Mutating an antibody Fv against a Streptomyces DUF7848 domain-containing protein

The starting design was an antibody Fv, modelled on a mostly loop surface of a DUF7848 domain-containing protein from Streptomyces. Nothing was tested at the bench; all structures and binding effects were computed.

Target: MAHTIRHAPEGGITYEVICAAYRCGAESGPQDEQEAAQDWALRHTGRTGHDLFRRVFTDHARVTRTAEPSHDPNPVGRDGGGG

Starting design: VH: EVKLEESGGGLVQPGGSMKLSCAASGFILADHMMDWVRQSPEKGLEWVAEIQSKAKGYAIHYAESVKGRFTVSRDDSKSSVYLQMNSLRAEDTGIYYCSGVDGKYWGQGTLVTVSA VL: QVVLTQSPGIMSASPGEKVTITCSASSSVRLMYWFQQKPGTSPKLWIYSTSILQSGVPARFRGSGSGTSYSLTISRMEAEDAATYYCQQEKNNVVTFGGGTKLEIK

Predicted structure:
């Protein structure tokens, strides 16, 4: 019995940034839009001069058996969210 | 060339006091946070305290194990950081390092031995 | 405070062998730091922000992980990599280190 895995768009995508400067640790927190996380990072750089950030993208995937009808409307999946 | 050099360690009895110094050269001390980290065979590396840069208002934080007994300070005009240690205990024994410039530079360490 | 548990405590590897050192946190942290220390010397920052190699660190090193589970990997062990490695994190203005992993060359 074969299985497929697809992006599950109903879960949405969250975007976070975390300042990578040594022991800064400032973070945007989860955002629903990539631009919001990016804008936070730009403001942080303007205030602190820190210019490197870890980006975290969170989404969902659905696994279905190939012998059953597929509920995945998206022909191209994404790993780790948008960007 | 960036250098950090700790001094002031030695033998001290429990309950005693000792002041460590960290002399910094090759960079502008006021621009950087500085840390004290100690090391012993039993515990490995253990963070002791931090003091933030001038831009961060010289904010100070301590490990729980040393709060109330240790005081960190800095004198940017002398390019030095200090650790005043009071009410010393046997578990404070170890090599004490200062570290700075985004964790990139460490001194050679100064040995503190707390023993009756 | 966050307790970091490193595994293994000590290990040996032959030249060319892949090495993985783990660091487990008692609660979720956002970033992990790694230090290398050789006998008789001070620690050196090796990897910061979980995965970014400090300047001068060989490309065979890799840092990874998230949440409570982090690792340092050497793709091919070299004799110069024999050292003790410490993980470190900061949460709520409190810094903690792992207990260290002593890596020896066979």
């Amino acid at each position: 019995m074969a299985h497929t895995i697809r992006h599950a768009p109903e879960g949405g995508i969250t975007y976070e940034v975390i300042c990578a400067a040594y022991r800064c640790g400032a973070e945007s927190g989860p955002q629903d839009e990539q631009e919001a996380a990016q804008d936070w990072a730009l403001r942080h750089t303007g205030r602190t001069g820190h210019d490197l950030f870890r980006r975290v993208f969170t989404d969902h995937a659905r696994v279905t058996r190939t012998a059953e009808p597929s509920h995945d409307p998206n022909p191209v999946g994404r790993d780790g969210g948008g960007g | 060339e960036v250098k950090l050099e700790e001094s002031g360690g030695g033998l001290v009895q429990p309950g005693g006091s000792m002041k460590l110094s960290c002399a910094a050269s090759g960079f502008i001390l006021a621009d950087h946070m500085m840390d004290w980290v100690r090391q012993s065979p039993e515990k490995g590396l253990e963070w002791v305290a931090e003091i933030q840069s001038k831009a961060k208002g010289y904010a100070i934080h301590y490990a729980e194990s040393v709060k109330g007994r240790f005081t960190v300070s800095r004198d940017d005009s002398k390019s030095s950081v200090y650790l005043q240690m009071n009410s010393l205990r046997a578990e404070d024994t170890g090599i004490y390092y200062c570290s700075g410039v985004d964790g990139k530079y460490w001194g050679q360490g100064t040995l503190v031995t707390v023993s009756a | 405070q966050v307790v970091l548990t490193q595994s293994p405590g000590i290990m040996s590897a032959s030249p060319g062998e892949k090495v993985t050192i783990t660091c487990s946190a008692s609660s979720s942290v956002r970033l992990m730091y790694w230090f290398q220390q050789k006998p008789g010397t001070s620690p050196k920052l090796w990897i910061y922000s979980t995965s970014i190699l400090q300047s001068g660190v060989p490309a065979r090193f890799r840092g990874s992980g998230s949440g409570t589970s982090y690792s340092l990997t050497i793709s091919r062990m070299e004799a110069e990599d024999a050292a003790t490695y410490y993980c470190q994190q900061e949460k709520n203005n409190v810094v903690t280190f792992g207990g260290g992993t002593k890596l020896e060359i066979k």

Residues are numbered sequentially along each chain, not by an antibody scheme. The target's loop residue Arg23 formed salt bridges with heavy-chain Asp35 and Glu50 and light-chain Glu90, while its neighbour Tyr22 lay among mostly light-chain side chains. Light-chain Arg30 paired with target Glu16 and Glu27, and CDR-L2 covered target Ala20, Leu52 and Arg54. Each variant was built on and compared with the best design so far, called the template.

Variant 1. Heavy-chain aspartate 35 was mutated to alanine and light-chain serine 49 to lysine. Asp35 had paired with target Arg23, and Ser49, in CDR-L2, had rested against target Ala20. Predicted binding was far weaker, and no reliable pose emerged. The lost charge partner, the long lysine or both could have been responsible.

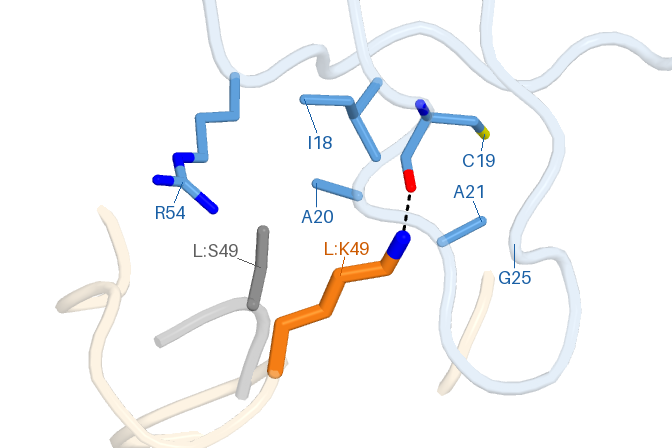
Light-chain serine 49 to lysine near target Ala20, Ala21 and Arg54, with the old side chain gray, the new one orange and target residues blue. Throughout, dashed lines are the polar contacts of just the one model drawn; the text follows the consensus of the predictions, so the two can differ.

Variant 2. Light-chain serine 49, beside target Ala20, was changed to lysine on its own. This was predicted to impair binding severely, again without a dependable pose. Lysine was therefore damaging by itself, perhaps through crowding or by bringing positive charge near target Arg54. The cost of losing heavy-chain Asp35 remained unknown.

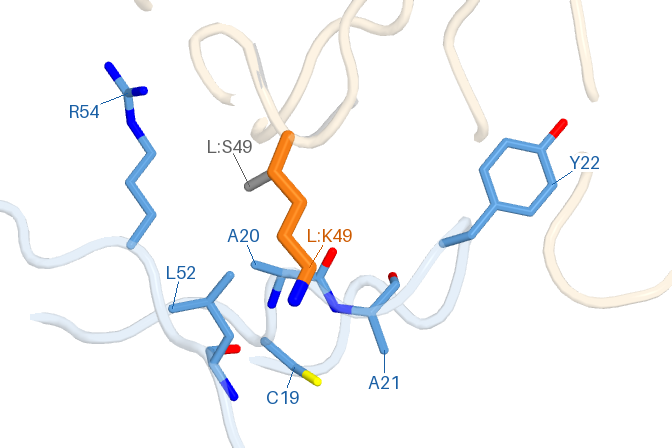
Light-chain serine 49 to lysine, overlaid on the earlier design's pose, with target Ala20, Leu52 and Arg54.

Variant 3. Heavy-chain glutamate 50, in CDR-H2 and salt-bridged to target Arg23, became glutamine. The mutation was predicted to be neutral and was not kept. Gln50 only grazed the arginine, whose remaining acidic partners may have sufficed.

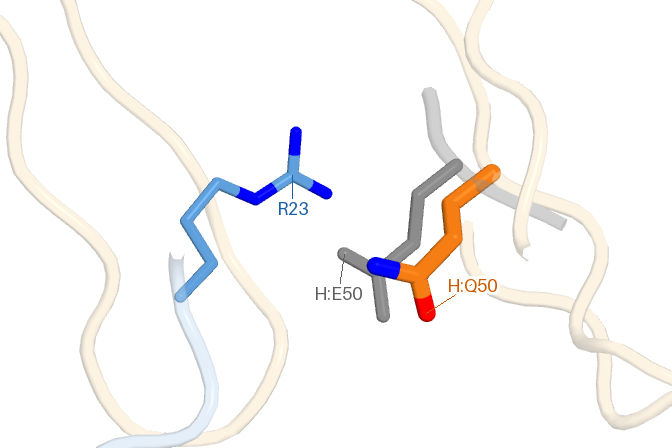
Heavy-chain glutamate 50 to glutamine beside target Arg23.

Variant 4. Heavy-chain lysine 104, a CDR-H3 residue with no steady target contact, was mutated to glutamate. This was predicted to improve binding, and the variant became the template. Glu104 had no steady contact either, so contacts did not explain the gain. The charge reversal might have suited an arginine-bearing site from a distance, or influenced the loop's shape.

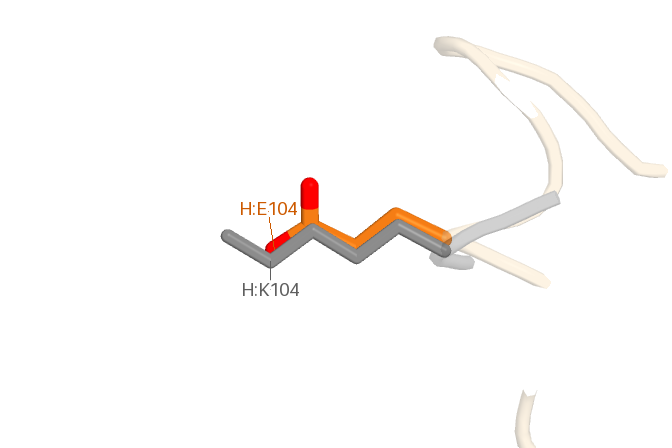
Heavy-chain lysine 104 to glutamate, with no target residue near enough to draw.

Variant 5. Light-chain serine 51, in CDR-L2 and without a lasting target contact, became aspartate. The variant ranked about level with the template, which stayed. Asp51 formed a salt bridge with target Arg54, and light-chain Ser49 gained a backbone hydrogen bond to that arginine, but light-chain Thr50 stopped packing against it. These changes may have cancelled out.

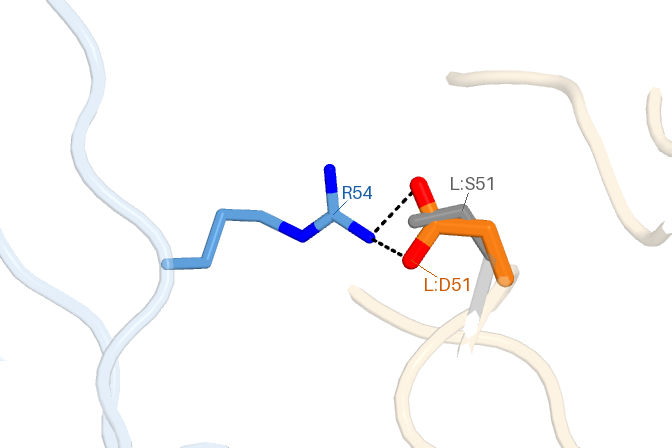
Light-chain serine 51 to aspartate beside target Arg54.

Variant 6. Heavy-chain methionine 33 was mutated to tryptophan and heavy-chain aspartate 102 to asparagine. In the template, Met33 of CDR-H1 had lain against target Tyr22 and Arg23, and Asp102 of CDR-H3 against Tyr22. Predicted binding was essentially unchanged, and neither mutation was kept. Trp33 reached the same residues as methionine, Asn102 hardly met Tyr22, and light-chain Thr50 lost its packing on target Arg54. The larger ring apparently found no additional partner.

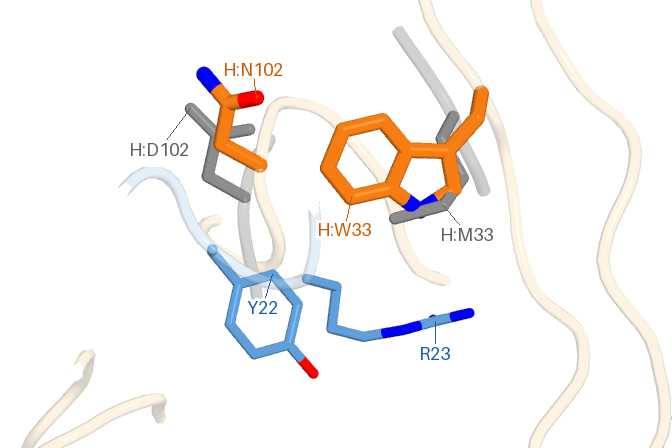
Heavy-chain methionine 33 to tryptophan and aspartate 102 to asparagine, with target Tyr22 and Arg23.

Variant 7. Light-chain isoleucine 52, which leaned on target Leu52 from CDR-L2, was shortened to valine. This was expected neither to help nor to hurt, so isoleucine stayed. Val52 held the same contact, suggesting that either branched hydrophobic side chain could cover the leucine.

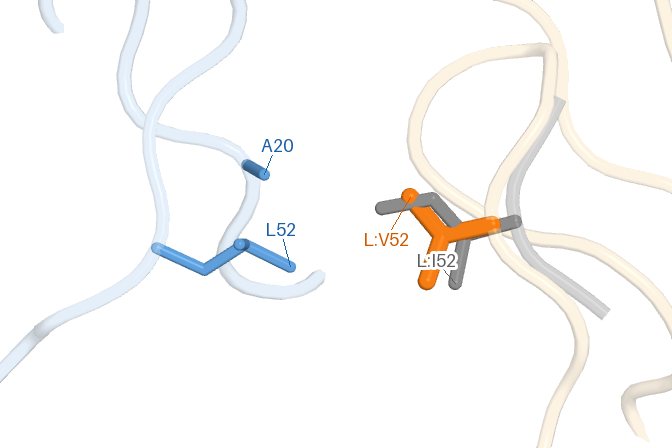
Light-chain isoleucine 52 to valine, with target Ala20 and Leu52.

Variant 8. The mutations were heavy-chain aspartate 102 to asparagine, light-chain tyrosine 33 to phenylalanine and light-chain glutamate 90 to serine. Asp102 had touched target Tyr22, and Glu90, in CDR-L3, had paired with target Arg23. Tyr33, in CDR-L1, had packed against both and hydrogen-bonded to the Arg23 backbone. The variant ranked about the same and was set aside. Asn102 and Phe33 still met Tyr22, but the hydrogen bond and salt bridge were gone. Light-chain Leu31 gained packing on target Arg54, while light-chain Leu45 left Tyr22. The lost polar contacts seemed dispensable in this combination.

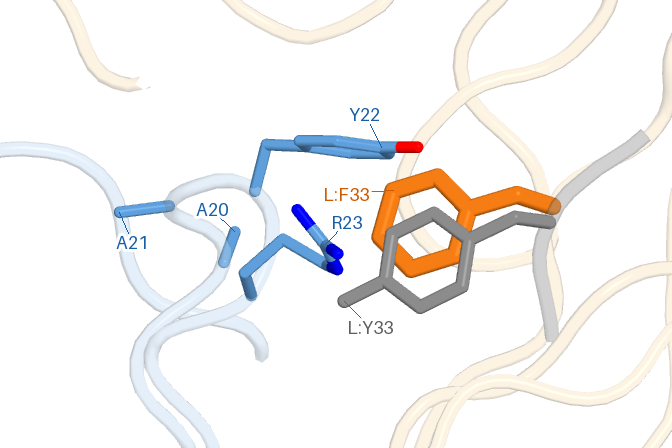
Light-chain tyrosine 33 to phenylalanine, with target Tyr22 and Arg23.

Variant 9. Heavy-chain aspartate 102 and light-chain glutamine 88 were each mutated to tryptophan, and light-chain valine 95 to tyrosine. Asp102 had rested on target Tyr22. In CDR-L3, Gln88 had hydrogen-bonded to that tyrosine and Val95 had just brushed target Arg23. The set was predicted to be strongly deleterious, and the model could not place the Fv with confidence. The rings may have overfilled the space around the target loop, though no single one could be blamed from this variant.

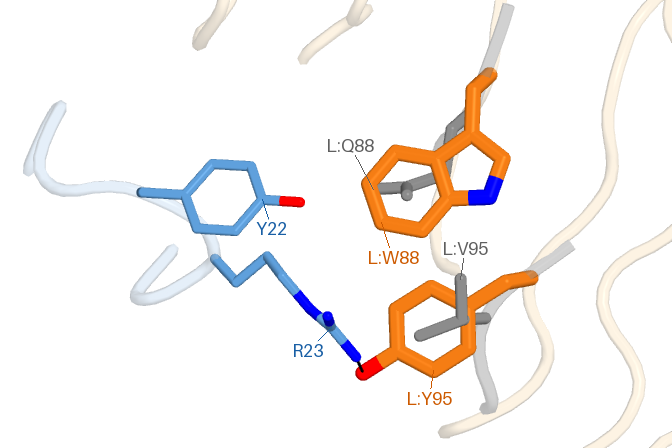
Light-chain glutamine 88 to tryptophan and valine 95 to tyrosine, with target Tyr22 and Arg23.

Variant 10. Light-chain arginine 30 became tryptophan and light-chain serine 49 became leucine. From CDR-L1, Arg30 had formed salt bridges with target Glu16 and Glu27 and packed against Ile18 and Glu27; Ser49 had touched target Ala20. The variant ranked far worse and had no trustworthy pose. Tryptophan cannot replace those charge pairs, and leucine, like lysine, may have been too large at position 49, but the effects were not separated.

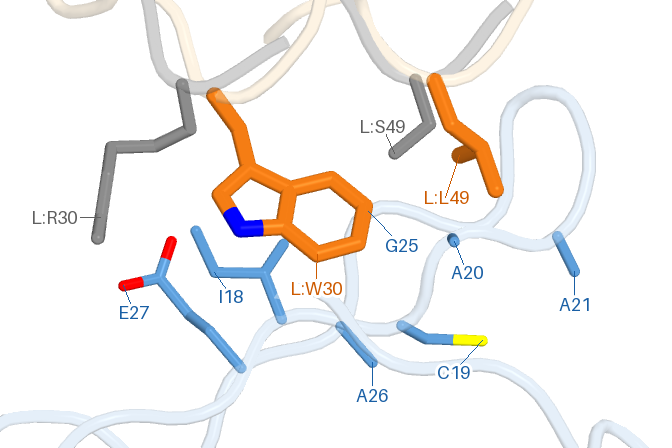
Light-chain arginine 30 to tryptophan and serine 49 to leucine, overlaid on the earlier design's pose, with target Ile18, Ala20 and Glu27.

Variant 11. Light-chain valine 95, in marginal contact with target Arg23, was mutated to tyrosine alone. This was expected to hurt binding greatly, and no convincing pose was found. The tyrosine would thus have been enough to account for the result of variant 9, probably because its ring did not fit beside the arginine.

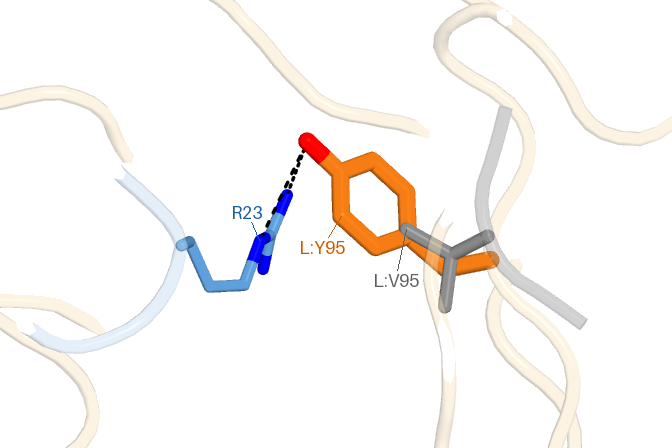
Light-chain valine 95 to tyrosine beside target Arg23.

Variant 12. Light-chain valine 95, at the fringe of target Arg23, was next changed to tryptophan. Predicted binding was much weaker, and the pose was again uncertain. The agreement between both aromatic residues suggested that valine's slight contact did not mean there was room to spare.

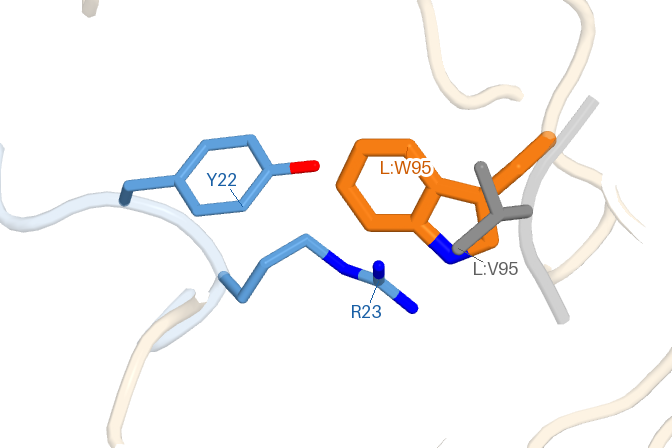
Light-chain valine 95 to tryptophan, with target Tyr22 and Arg23.

Variant 13. Heavy-chain aspartate 102 was mutated to serine, light-chain tyrosine 48 to isoleucine and light-chain glutamate 90 to serine. Asp102 had packed against target Tyr22, the framework residue Tyr48 had skimmed target Ala20 and Leu52, and Glu90 had paired with target Arg23. The variant ranked better and became the template. Both serines made only faint contact, but Ile48 now packed against Tyr22. Light-chain Gln88 gained packing on Tyr22 and Val95 on Arg23, while light-chain Tyr33 and Thr50 lost theirs on target Arg23 and Arg54, respectively. A better seat for Tyr22 was a plausible cause, although the mutations could not be credited individually here.

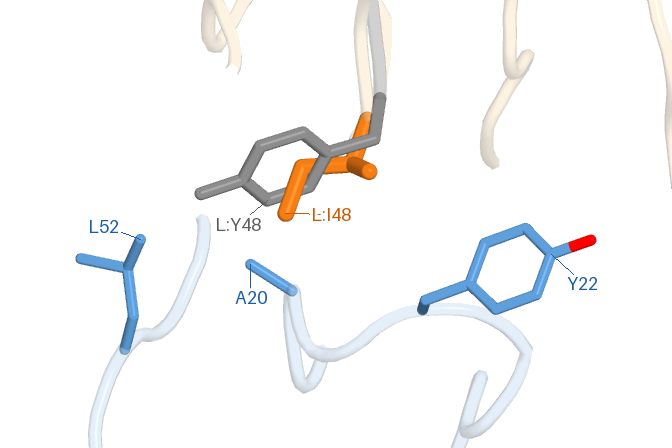
Light-chain tyrosine 48 to isoleucine, with target Ala20, Tyr22 and Leu52.

Variant 14. Heavy-chain serine 102, scarcely touching target Tyr22, was returned to aspartate. The reversion was predicted to be neutral, and serine stayed. Asp102 was equally marginal, so this position probably contributed little to the preceding gain.

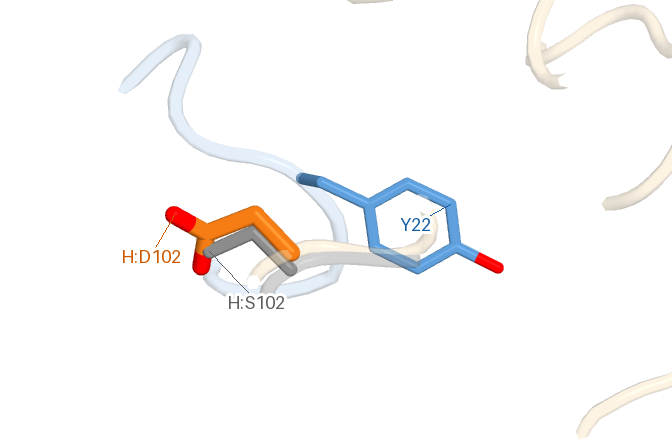
Heavy-chain serine 102 to aspartate near target Tyr22.

Variant 15. Heavy-chain methionine 33, lying against target Arg23, became tyrosine. This was predicted to impair binding and was dropped. Tyr33 still packed against the arginine, so the contacts offered no explanation. Bulk alone was an unconvincing reason, since tryptophan had been tolerated in variant 6, albeit with another mutation and an earlier template.

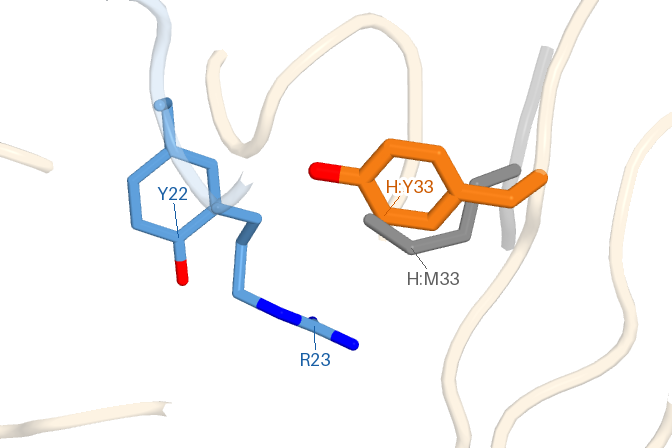
Heavy-chain methionine 33 to tyrosine, with target Tyr22 and Arg23.

Variant 16. Light-chain isoleucine 48, packed against target Tyr22, was returned to tyrosine. Predicted binding was weaker, so isoleucine was retained. Tyr48 merely brushed target Leu52, light-chain Phe35 and Leu45 lost Tyr22, and light-chain Tyr33 lost its hydrogen bond to the target Arg23 backbone. New packing by heavy-chain Ser102 on Tyr22, and by light-chain Leu31 and Thr50 on target Arg54, did not compensate. This reversion supported a real role for Ile48, whose compact side chain probably let Tyr22 settle against the framework.

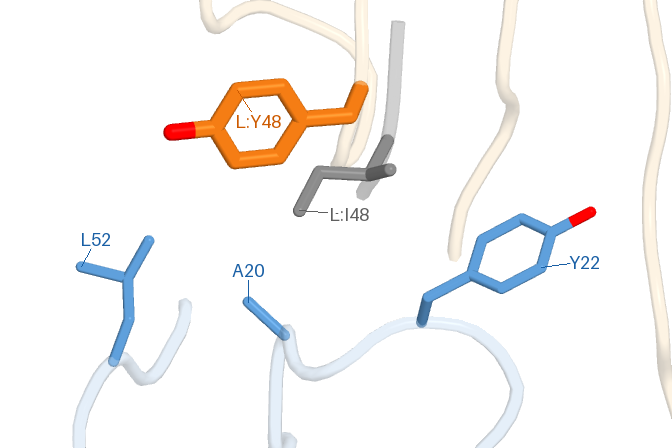
Light-chain isoleucine 48 to tyrosine, with target Ala20, Tyr22 and Leu52.

Variant 17. Light-chain serine 51 was mutated to aspartate and light-chain serine 90 to leucine. Ser51 had made no steady target contact, and Ser90 had only just reached target Arg23. The pair was predicted to be beneficial and was carried into the template. Asp51 formed a salt bridge with target Arg54, which lost a hydrogen bond from light-chain Thr50. Leu90 packed against Arg23, plausibly along the nonpolar part of its side chain. Asp51 alone had been neutral on an earlier template, which hinted at a contribution from leucine without isolating it.

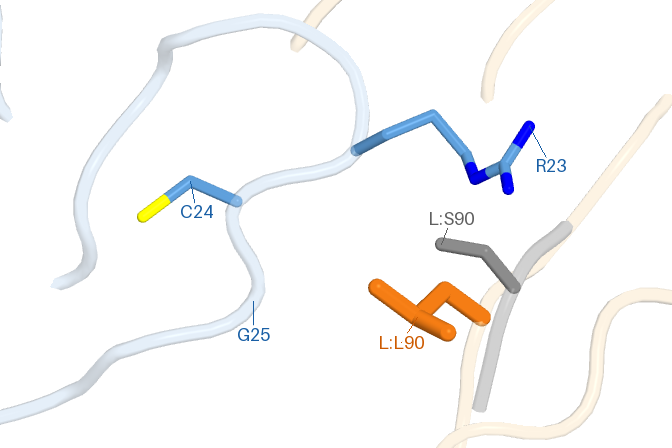
Light-chain serine 90 to leucine, with target Arg23, Cys24 and Gly25.

Variant 18. Heavy-chain serine 102 and light-chain tyrosine 33 were each mutated to methionine, and light-chain threonine 50 to glutamate. Ser102 and Thr50 had lightly touched target Tyr22 and Arg54, respectively; Tyr33 had packed against Tyr22 and hydrogen-bonded to the target Arg23 backbone. The variant ranked far worse and was discarded. Met102 reached target Ala21, and light-chain Met33 kept the Tyr22 contact without the hydrogen bond. Glu50 paired with Arg54, and light-chain Arg30 gained a backbone hydrogen bond to it, but light-chain Asp51 lost its salt bridge and Ile48 left Tyr22. The acids may have competed for the arginine while the methionines disturbed the seat for Tyr22. Because phenylalanine had been tolerated at light-chain position 33, the missing ring was a likelier factor than the missing hydroxyl.

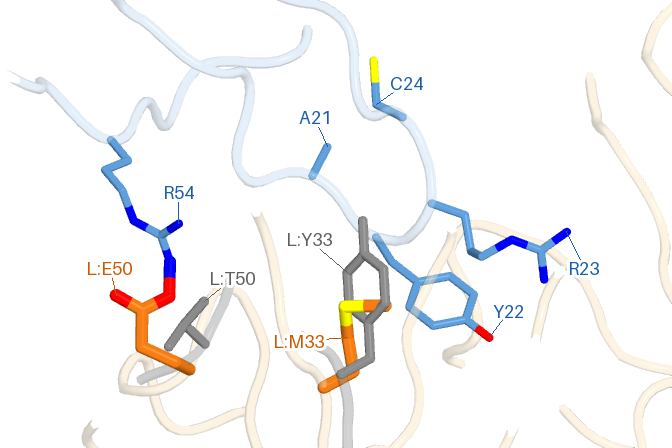
Light-chain tyrosine 33 to methionine and threonine 50 to glutamate, with target Tyr22, Arg23 and Arg54.

The best design overall was variant 17, which ranked far better than the start, with moderate confidence in its predicted interface. It carried heavy-chain Ser102 and Glu104 and light-chain Ile48, Asp51 and Leu90.

Final design: VH: EVKLEESGGGLVQPGGSMKLSCAASGFILADHMMDWVRQSPEKGLEWVAEIQSKAKGYAIHYAESVKGRFTVSRDDSKSSVYLQMNSLRAEDTGIYYCSGVSGEYWGQGTLVTVSA VL: QVVLTQSPGIMSASPGEKVTITCSASSSVRLMYWFQQKPGTSPKLWIISTDILQSGVPARFRGSGSGTSYSLTISRMEAEDAATYYCQQLKNNVVTFGGGTKLEIK

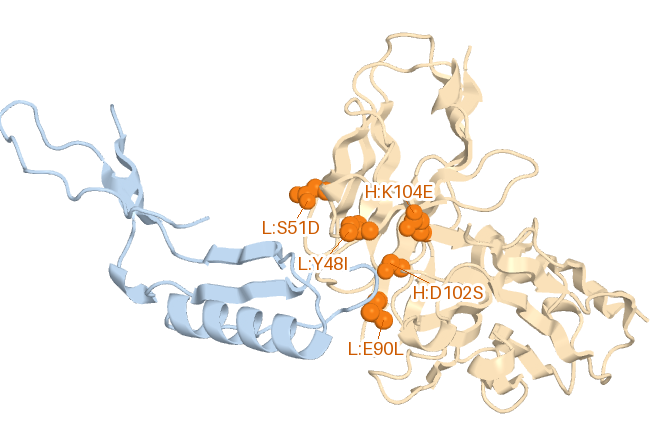
The whole final complex, with the target pale blue, the binder pale orange and side chains that differ from the start as orange spheres.

The predictions favored a binder built around target Tyr22 and Arg23. Tyr22 was best served by a largely hydrophobic seat of light-chain Tyr33, Phe35, Leu45 and Ile48, with a hydrogen bond from Gln88. Arg23 took a mixture of charge, from heavy-chain Asp35 and Glu50, and nonpolar packing, from heavy-chain Met33 and light-chain Leu90 and Val95; it did not need every acid it began with. Around this core, the preferred design kept light-chain Arg30 for target Glu16 and Glu27, Asp51 for target Arg54, and a branched hydrophobic residue at light-chain position 52 for target Leu52. Glutamate was favored over lysine at heavy-chain position 104, away from the contact surface.

The predictions argued for keeping light-chain position 49 small and avoiding aromatic rings at light-chain position 95, as well as tyrosine at light-chain position 48 or heavy-chain position 33. Less certainly, they argued against removing light-chain Arg30 or the ring at light-chain position 33, and against offering target Arg54 a competing acid.